Mutating a minibinder against a Brassiceae TPR domain protein

The target is an At2g35280-like TPR domain-containing protein from Brassiceae, possibly a single domain of it. All structures and binding outcomes here are computed, and none has been checked by experiment.

Target sequence: MSSINPKQSIMQTLEAMPEDMRLLIVSKVGQNSPVDYFNTVLTCRSLSFRPDNPSVAKDLNLSPFVKKPVLSNQYESLMDAYLKADNIDAHFVKGMIQFFQSQNQVLGLHHIHIASKSGHLQGRYIFGVLLMAIGETDKGIKIINDLTEEKGISLVED

Starting design: MSRAELEFMRKTGILLGRLQRGEFDLNDPEDRQELYDSLMDALNAAVEAYEEHQEEKRREREEEEQ

Modelled complex:
């Protein structure tokens, strides 16, 4: 069978990592810079993810785009793949682009609502704010008050 | 209370007040941009507060493991 183990390289060691560890590494790289995230993915084959792999696309941490949704405009086909995989961050990003950039309030709120119902804390906050912006003031205020009450003052889990 | 949490509360309170007074016309591109910027500014303060909280938990865990 395999008669000789090749010399290990740093890239071969990374490729041997479990998928969840590789995802963690990629997520940490991309937290501050979406450009660095995608450059890292394109440069290292063991860290690259394909749009047709639903388990990877669904769970990929898209926090760089959550922090700055307009950056997703440079990666539309990838974002569409993440959305088809029902990635929660992708629903949030799609909702923001549709509401603010495309001026499709109905579709935008729909995607933000999906993110909110799926546990996306930023999605829940924004859903409340956007409801107020379209005139559903009492509903929006209740969502914001419930969110701040549940987390004390913080919008994130302890 | 952390500085980031205080900034989030302050920015959210200002934003909600402006929304209740109807100060954003969503048909006006400048008002849409201002709402977006204000919203993202408040969310970024919340993310900063979350990151500080996670660092505190990491330090507490390290102290417990001595």
């Amino acid at each position: 069978m395999s008669s000789i183990n090749p010399k290990q390289s740093i890239m071969q060691t990374l490729e041997a990592m479990p998928e969840d560890m590789r995802l963690l590494i990629v997520s940490k790289v991309g937290q501050n810079s979406p450009v660095d995230y995608f450059n890292t993915v394109l440069t290292c084959r063991s860290l690259s993810f394909r749009p047709d792999n639903p388990s990877v696309a669904k769970d990929l941490n898209l926090s760089p785009f959550v922090k700055k949704p307009v950056l997703s405009n440079q990666y539309e086909s990838l974002m569409d793949a993440y959305l088809k995989a029902d990635n929660i961050d992708a629903h949030f990003v799609k909702g923001m682009i549709q509401f603010f950039q495309s001026q499709n309030q109905v579709l935008g709120l729909h995607h933000i609502h999906i993110a909110s119902k799926s546990g996306h804390l930023q999605g829940r906050y924004i859903f409340g704010v956007l409801l107020m912006a379209i005139g559903e003031t009492d509903k929006g205020i209740k969502i914001i008050n419930d969110l701040t009450e549940e987390k004390g003052i913080s919008l994130v889990e302890d | 209370m952390s500085r980031a949490e205080l900034e989030f509360m302050r920015k959210t309170g200002i934003l909600l007040g402006r929304l209740q007074r109807g100060e954003f016309d969503l048909n006006d591109p400048e008002d849409r941009q201002e709402l977006y910027d204000s919203l993202m500014d408040a969310l970024n303060a919340a993310v900063e507060a979350y990151e500080e909280h996670q660092e505190e938990k990491r330090r507490e865990r390290e102290e417990e493991e001595q």

The 66-residue binder lays two helices against a largely helical, hydrophobic surface. Its first helix runs from target I153 past Y125 to M132 and A133. Its second covers target F100, Q122, Y125 and I126. Every mutation is in the binder, and every residue numbered above 66 belongs to the target. Each variant is made from, and compared with, the incumbent, the best design so far.

1. Does L19→F leave binding unchanged? Prediction: no, binding falls sharply. In the first helix, L19 packs against target M132 and A133. Phenylalanine keeps A133 but trades M132 for V129, suggesting that a rigid ring fits this patch poorly. L19 stays.

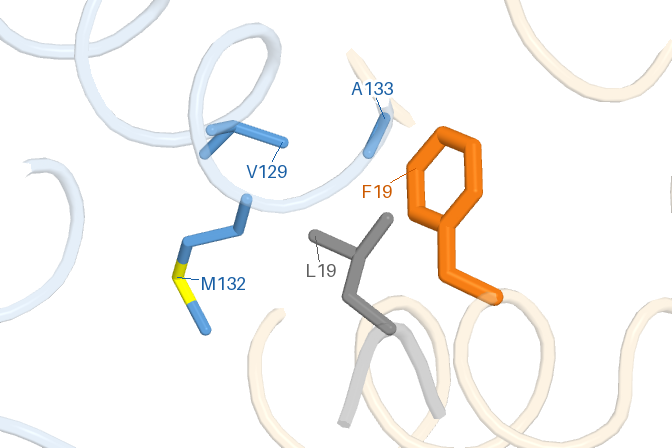
L19→F beside target V129, M132 and A133, with the old side chain gray, the new one orange and target residues blue. The close-ups each come from a single predicted structure, whose polar contacts are dashed; the text follows the consensus of the predictions, so the two can differ.

2. Does the variant with E5→H and M9→Y enhance binding? Prediction: no, binding is essentially unaltered. Both original residues, early in the first helix, touch target I153. Tyrosine preserves that contact, while histidine only grazes V156. Neither mutation is kept.

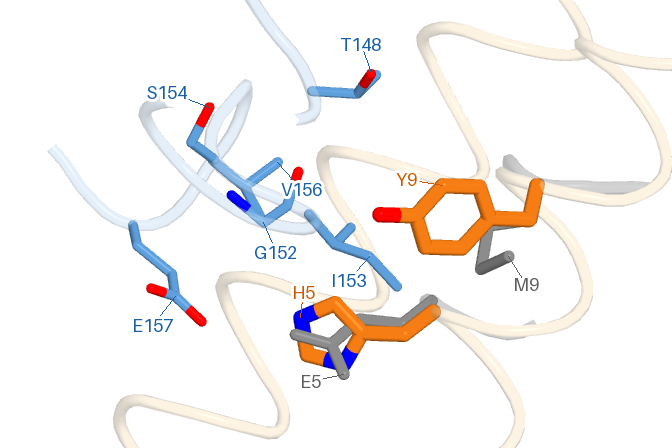
E5→H and M9→Y near target I153, S154 and V156.

3. Would R32→W disrupt binding? Prediction: yes, severely. From the second helix, R32 packs against target Q103 and hydrogen-bonds to it. The variant has no reliable modelled placement, so its contacts cannot be read. A bulky indole may be a poor substitute for a flexible polar chain here. R32 stays.

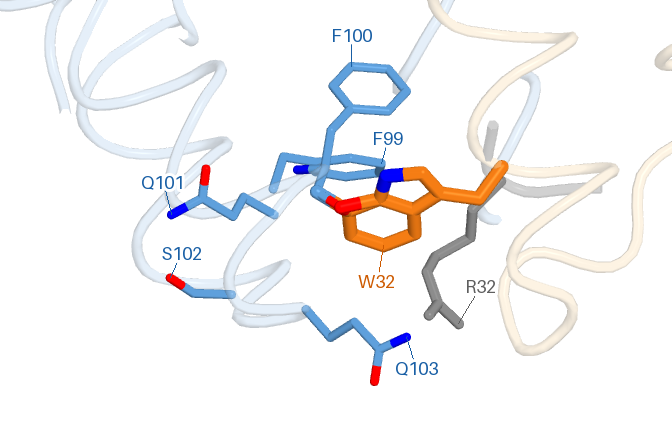
R32→W near target F100 and Q103.

4. Which binds more tightly, the incumbent or the variant with Y36→H and L43→I? Prediction: the incumbent, which is retained. Along the second helix, position 36 loses target P69 and M96, keeping only F100. Position 43 loses Q122 but holds Y125 and I126. Either mutation, or both, could be responsible.

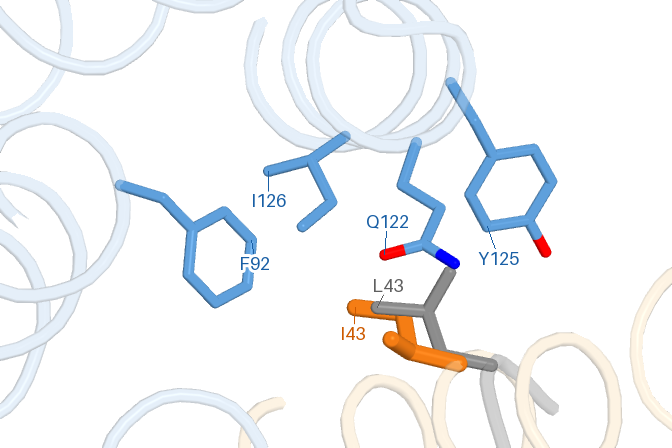
L43→I beside target Q122, Y125 and I126.

5. Is M1→S with N44→Q positive, negative or null for affinity? Prediction: positive, most likely. Position 1, at the binder's tip, has no persistent target contact before or after. In the second helix, N44 brushes target K67, and glutamine finds no lasting partner. The contacts do not explain the gain, but both mutations enter the incumbent.

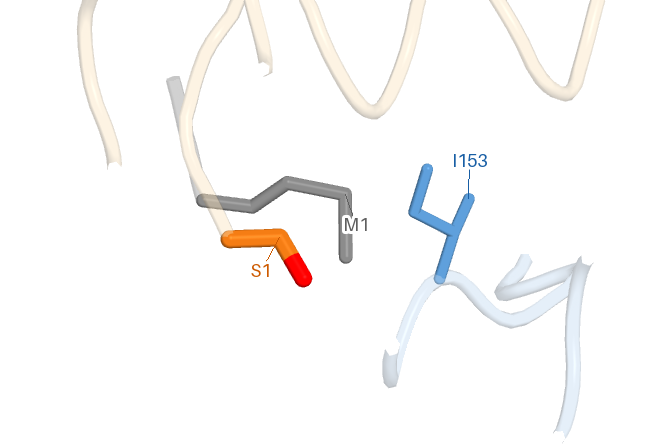
M1→S, shown with target I153.

6. Does Y36→W leave binding unchanged? Prediction: yes, about unchanged. In this incumbent, Y36 rests on target M96 and F100. Tryptophan also reaches P69 and V70, so the site has room, but covering more of it brings no evident reward. Y36 stays.

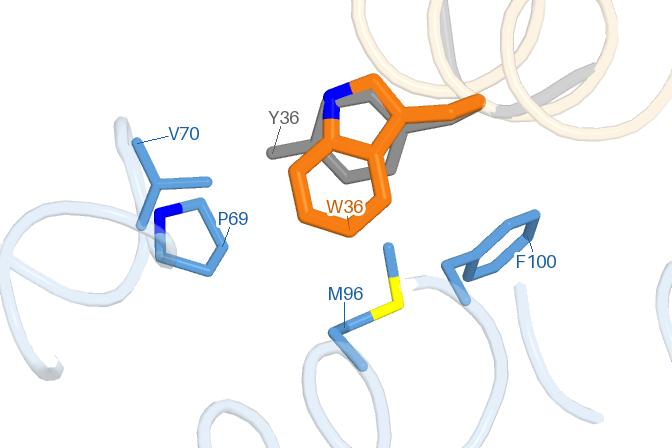
Y36→W among target P69, V70, M96 and F100.

7. Does the L43→S variant enhance binding? Prediction: yes, it does. Serine keeps leucine's contacts with target Q122, Y125 and I126 and adds a hydrogen bond to Q122. Nearby, binder L39 gains L130 and V47 gains L121, though some contacts around M132 and A133 lapse. A small hydroxyl plausibly suits the glutamine and lets the helix settle closer. S43 is carried forward.

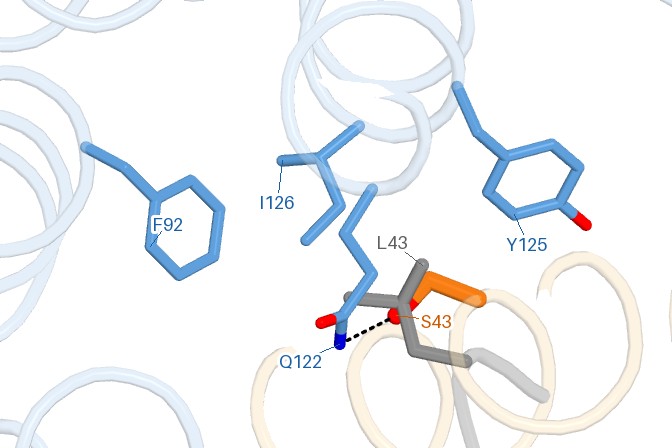
L43→S beside target Q122, Y125 and I126.

8. Would Y36→S disrupt binding? Prediction: no, binding looks undisturbed. Serine keeps target F100 and loses M96, which binder M40 picks up along with F92. That neighbor may compensate for the missing ring. The hydrogen bond from binder R32 to Q103 also goes, without apparent cost. The incumbent stands.

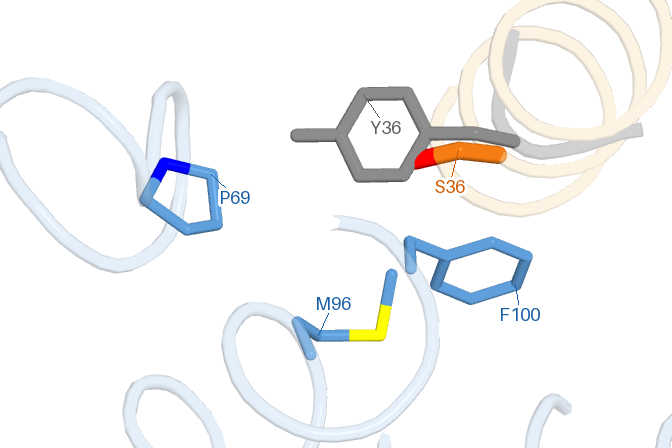
Y36→S near target P69, M96 and F100.

9. Which binds more tightly, the T12→F variant or the incumbent? Prediction: the incumbent. Midway along the first helix, T12 packs on target Y125 and hydrogen-bonds to it. Phenylalanine adds V129, I144 and L155 but cannot make that bond, and binder A42 loses Y125 too. The wider hydrophobic contact apparently fails to repay these losses, so T12 stays.

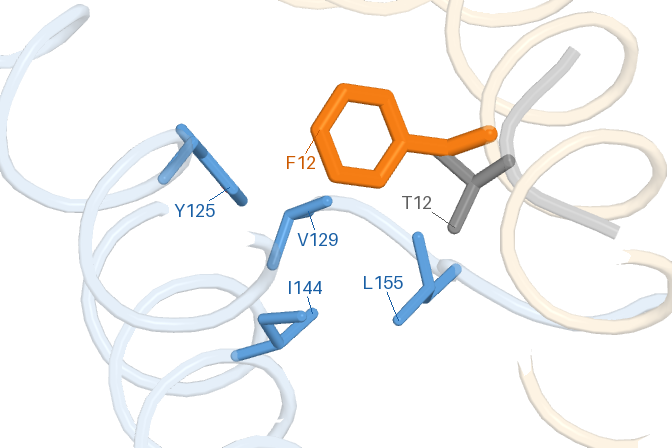
T12→F among target Y125, V129, I144 and L155.

10. How does S1→M with E5→W rate for affinity? Prediction: null, most likely. Position 1 remains free of stable contacts. E5 touches target I153 and hydrogen-bonds to the S154 backbone, whereas tryptophan lies against T148 and K151. Binder F8 and M9 also shed some loop contacts. The exchange seems roughly even, and neither mutation is adopted.

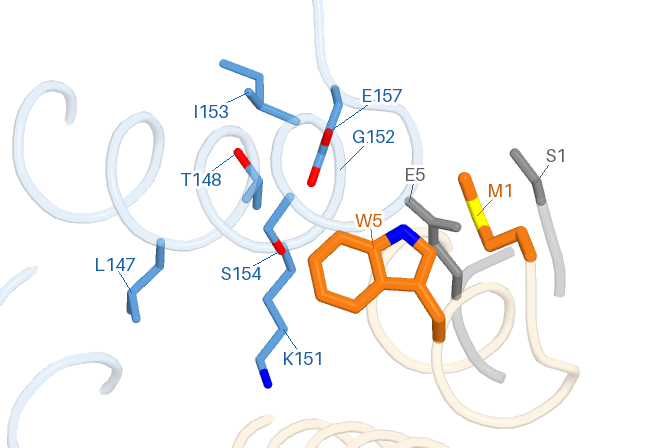
E5→W and S1→M, with target T148, K151, I153 and S154.

11. Does Y36→K leave binding unchanged? Prediction: no, it drops steeply. Tyrosine sits on target M96 and F100, and with lysine the binder cannot be placed with confidence. Since both tryptophan and serine are tolerated, the likely problem is a positive charge against this nonpolar patch. Y36 stays.

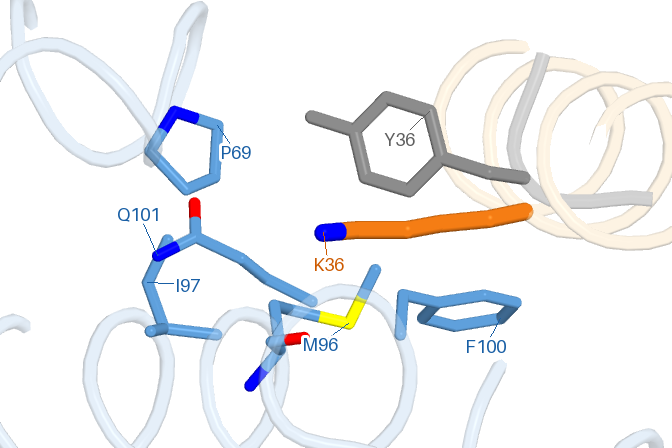
Y36→K near target M96 and F100, with the variant superimposed on the incumbent's pose.

12. Does the variant with E5→R and Q44→P enhance binding? Prediction: no, binding is much the same. Arginine swaps target I153 and S154 for a salt bridge to E150. Position 44 only skims Q122, as glutamine or as proline. The binder shifts, gaining some contacts and losing others, with no net benefit. The incumbent stands.

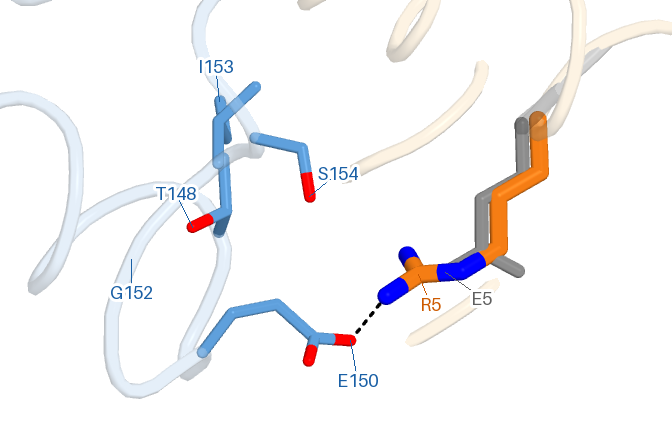
E5→R near target E150, I153 and S154.

13. Would V47→I disrupt binding? Prediction: no, it appears unaffected. V47, in the second helix, touches target L121 and Q122, and isoleucine keeps only Q122. The two similar, branched side chains seem interchangeable here. V47 stays.

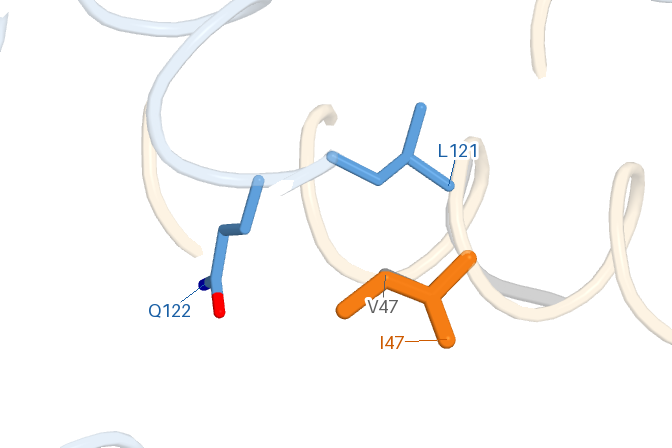
V47→I beside target L121 and Q122.

14. Which binds more tightly, the A46→F variant or the incumbent? Prediction: the variant. From the second helix, alanine hardly reaches target L121 and I153. Phenylalanine packs against both, plus Y125, L147 and K151, and binder E5 gains a further hydrogen bond to S154. The ring probably fills a mostly hydrophobic hollow that alanine leaves vacant. F46 joins the incumbent.

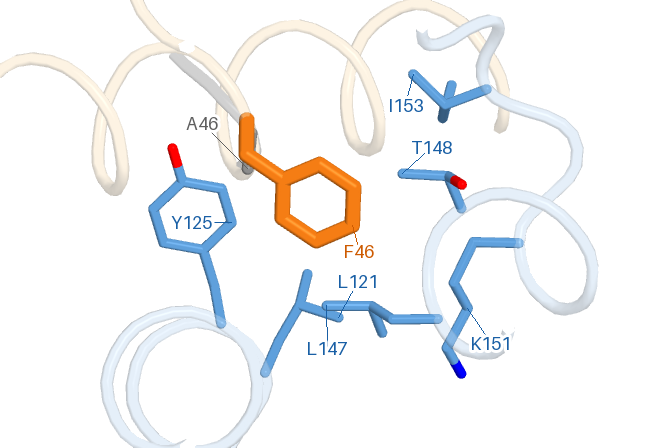
A46→F among target L121, Y125, L147, K151 and I153.

15. Is F46→L positive, negative or null for affinity? Prediction: probably null. Leucine gives up target L147 and K151 but holds L121, Y125 and I153. This suggests that the hollow needs hydrophobic bulk, whether aromatic or not. F46 stays.

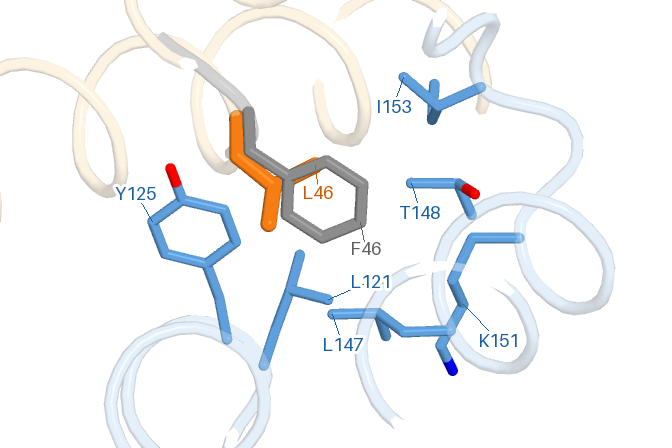
F46→L among target L121, Y125, L147, K151 and I153.

16. Does L19→A with Q44→P leave binding unchanged? Prediction: no, binding goes down. Alanine keeps target M132 but loses A133, while position 44 still just brushes Q122. Proline can strain a helix, but it is tolerated in variant 12, so the shortened residue 19 is the likelier cause, although it is not tested alone. Both mutations are dropped.

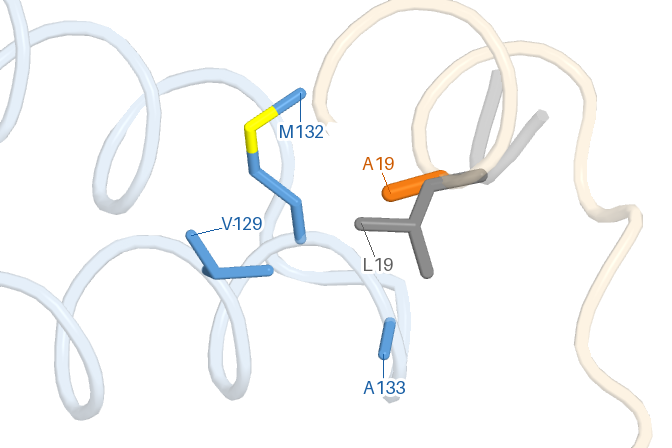
L19→A beside target V129, M132 and A133.

17. Does the L39→M variant enhance binding? Prediction: no, binding is about the same. Central in the second helix, L39 packs against target F100, Y125, I126, V129 and L130. Methionine keeps all but Y125, and its similar size and nonpolar character probably let it serve equally well. L39 stays.

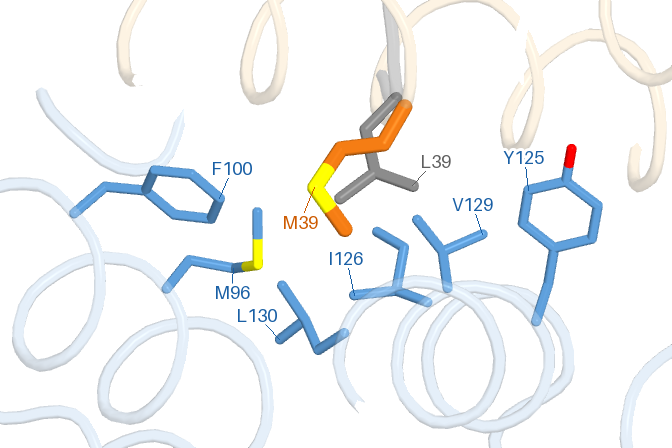
L39→M among target F100, Y125, I126, V129 and L130.

The best design is variant 14, carrying M1→S, L43→S, N44→Q and A46→F. Its interface is modelled with confidence, and it is predicted to bind far better than the starting design.

Final design: SSRAELEFMRKTGILLGRLQRGEFDLNDPEDRQELYDSLMDASQAFVEAYEEHQEEKRREREEEEQ

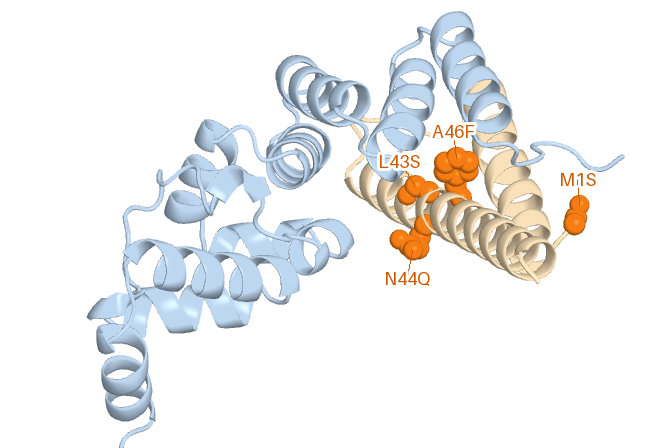
The final complex, with the target pale blue, the binder pale orange and side chains that differ from the start as orange spheres.

The predictions favor a hydrophobic core with a few well-placed polar groups. Binder position 46 does best with phenylalanine or leucine against target L121, Y125 and I153, and position 39 takes leucine or methionine between F100 and V129. Leucine is favored at 19, against M132 and A133. Small hydroxyl side chains suit 12 and 43, where threonine hydrogen-bonds to target Y125 and serine to Q122. Arginine is worth keeping at 32, beside F100 and Q103. Binder F8, L15, L16, L26 and L35 also line the interface but are untested.

Position 36 accepts tyrosine, tryptophan or serine, position 47 takes valine or isoleucine, and position 5 appears permissive. The predictions argue against phenylalanine at 12 or 19, tryptophan at 32, lysine at 36 and, less certainly, alanine at 19. Added bulk is favored where it fills vacant space, but touching more of the target does not by itself improve predicted binding.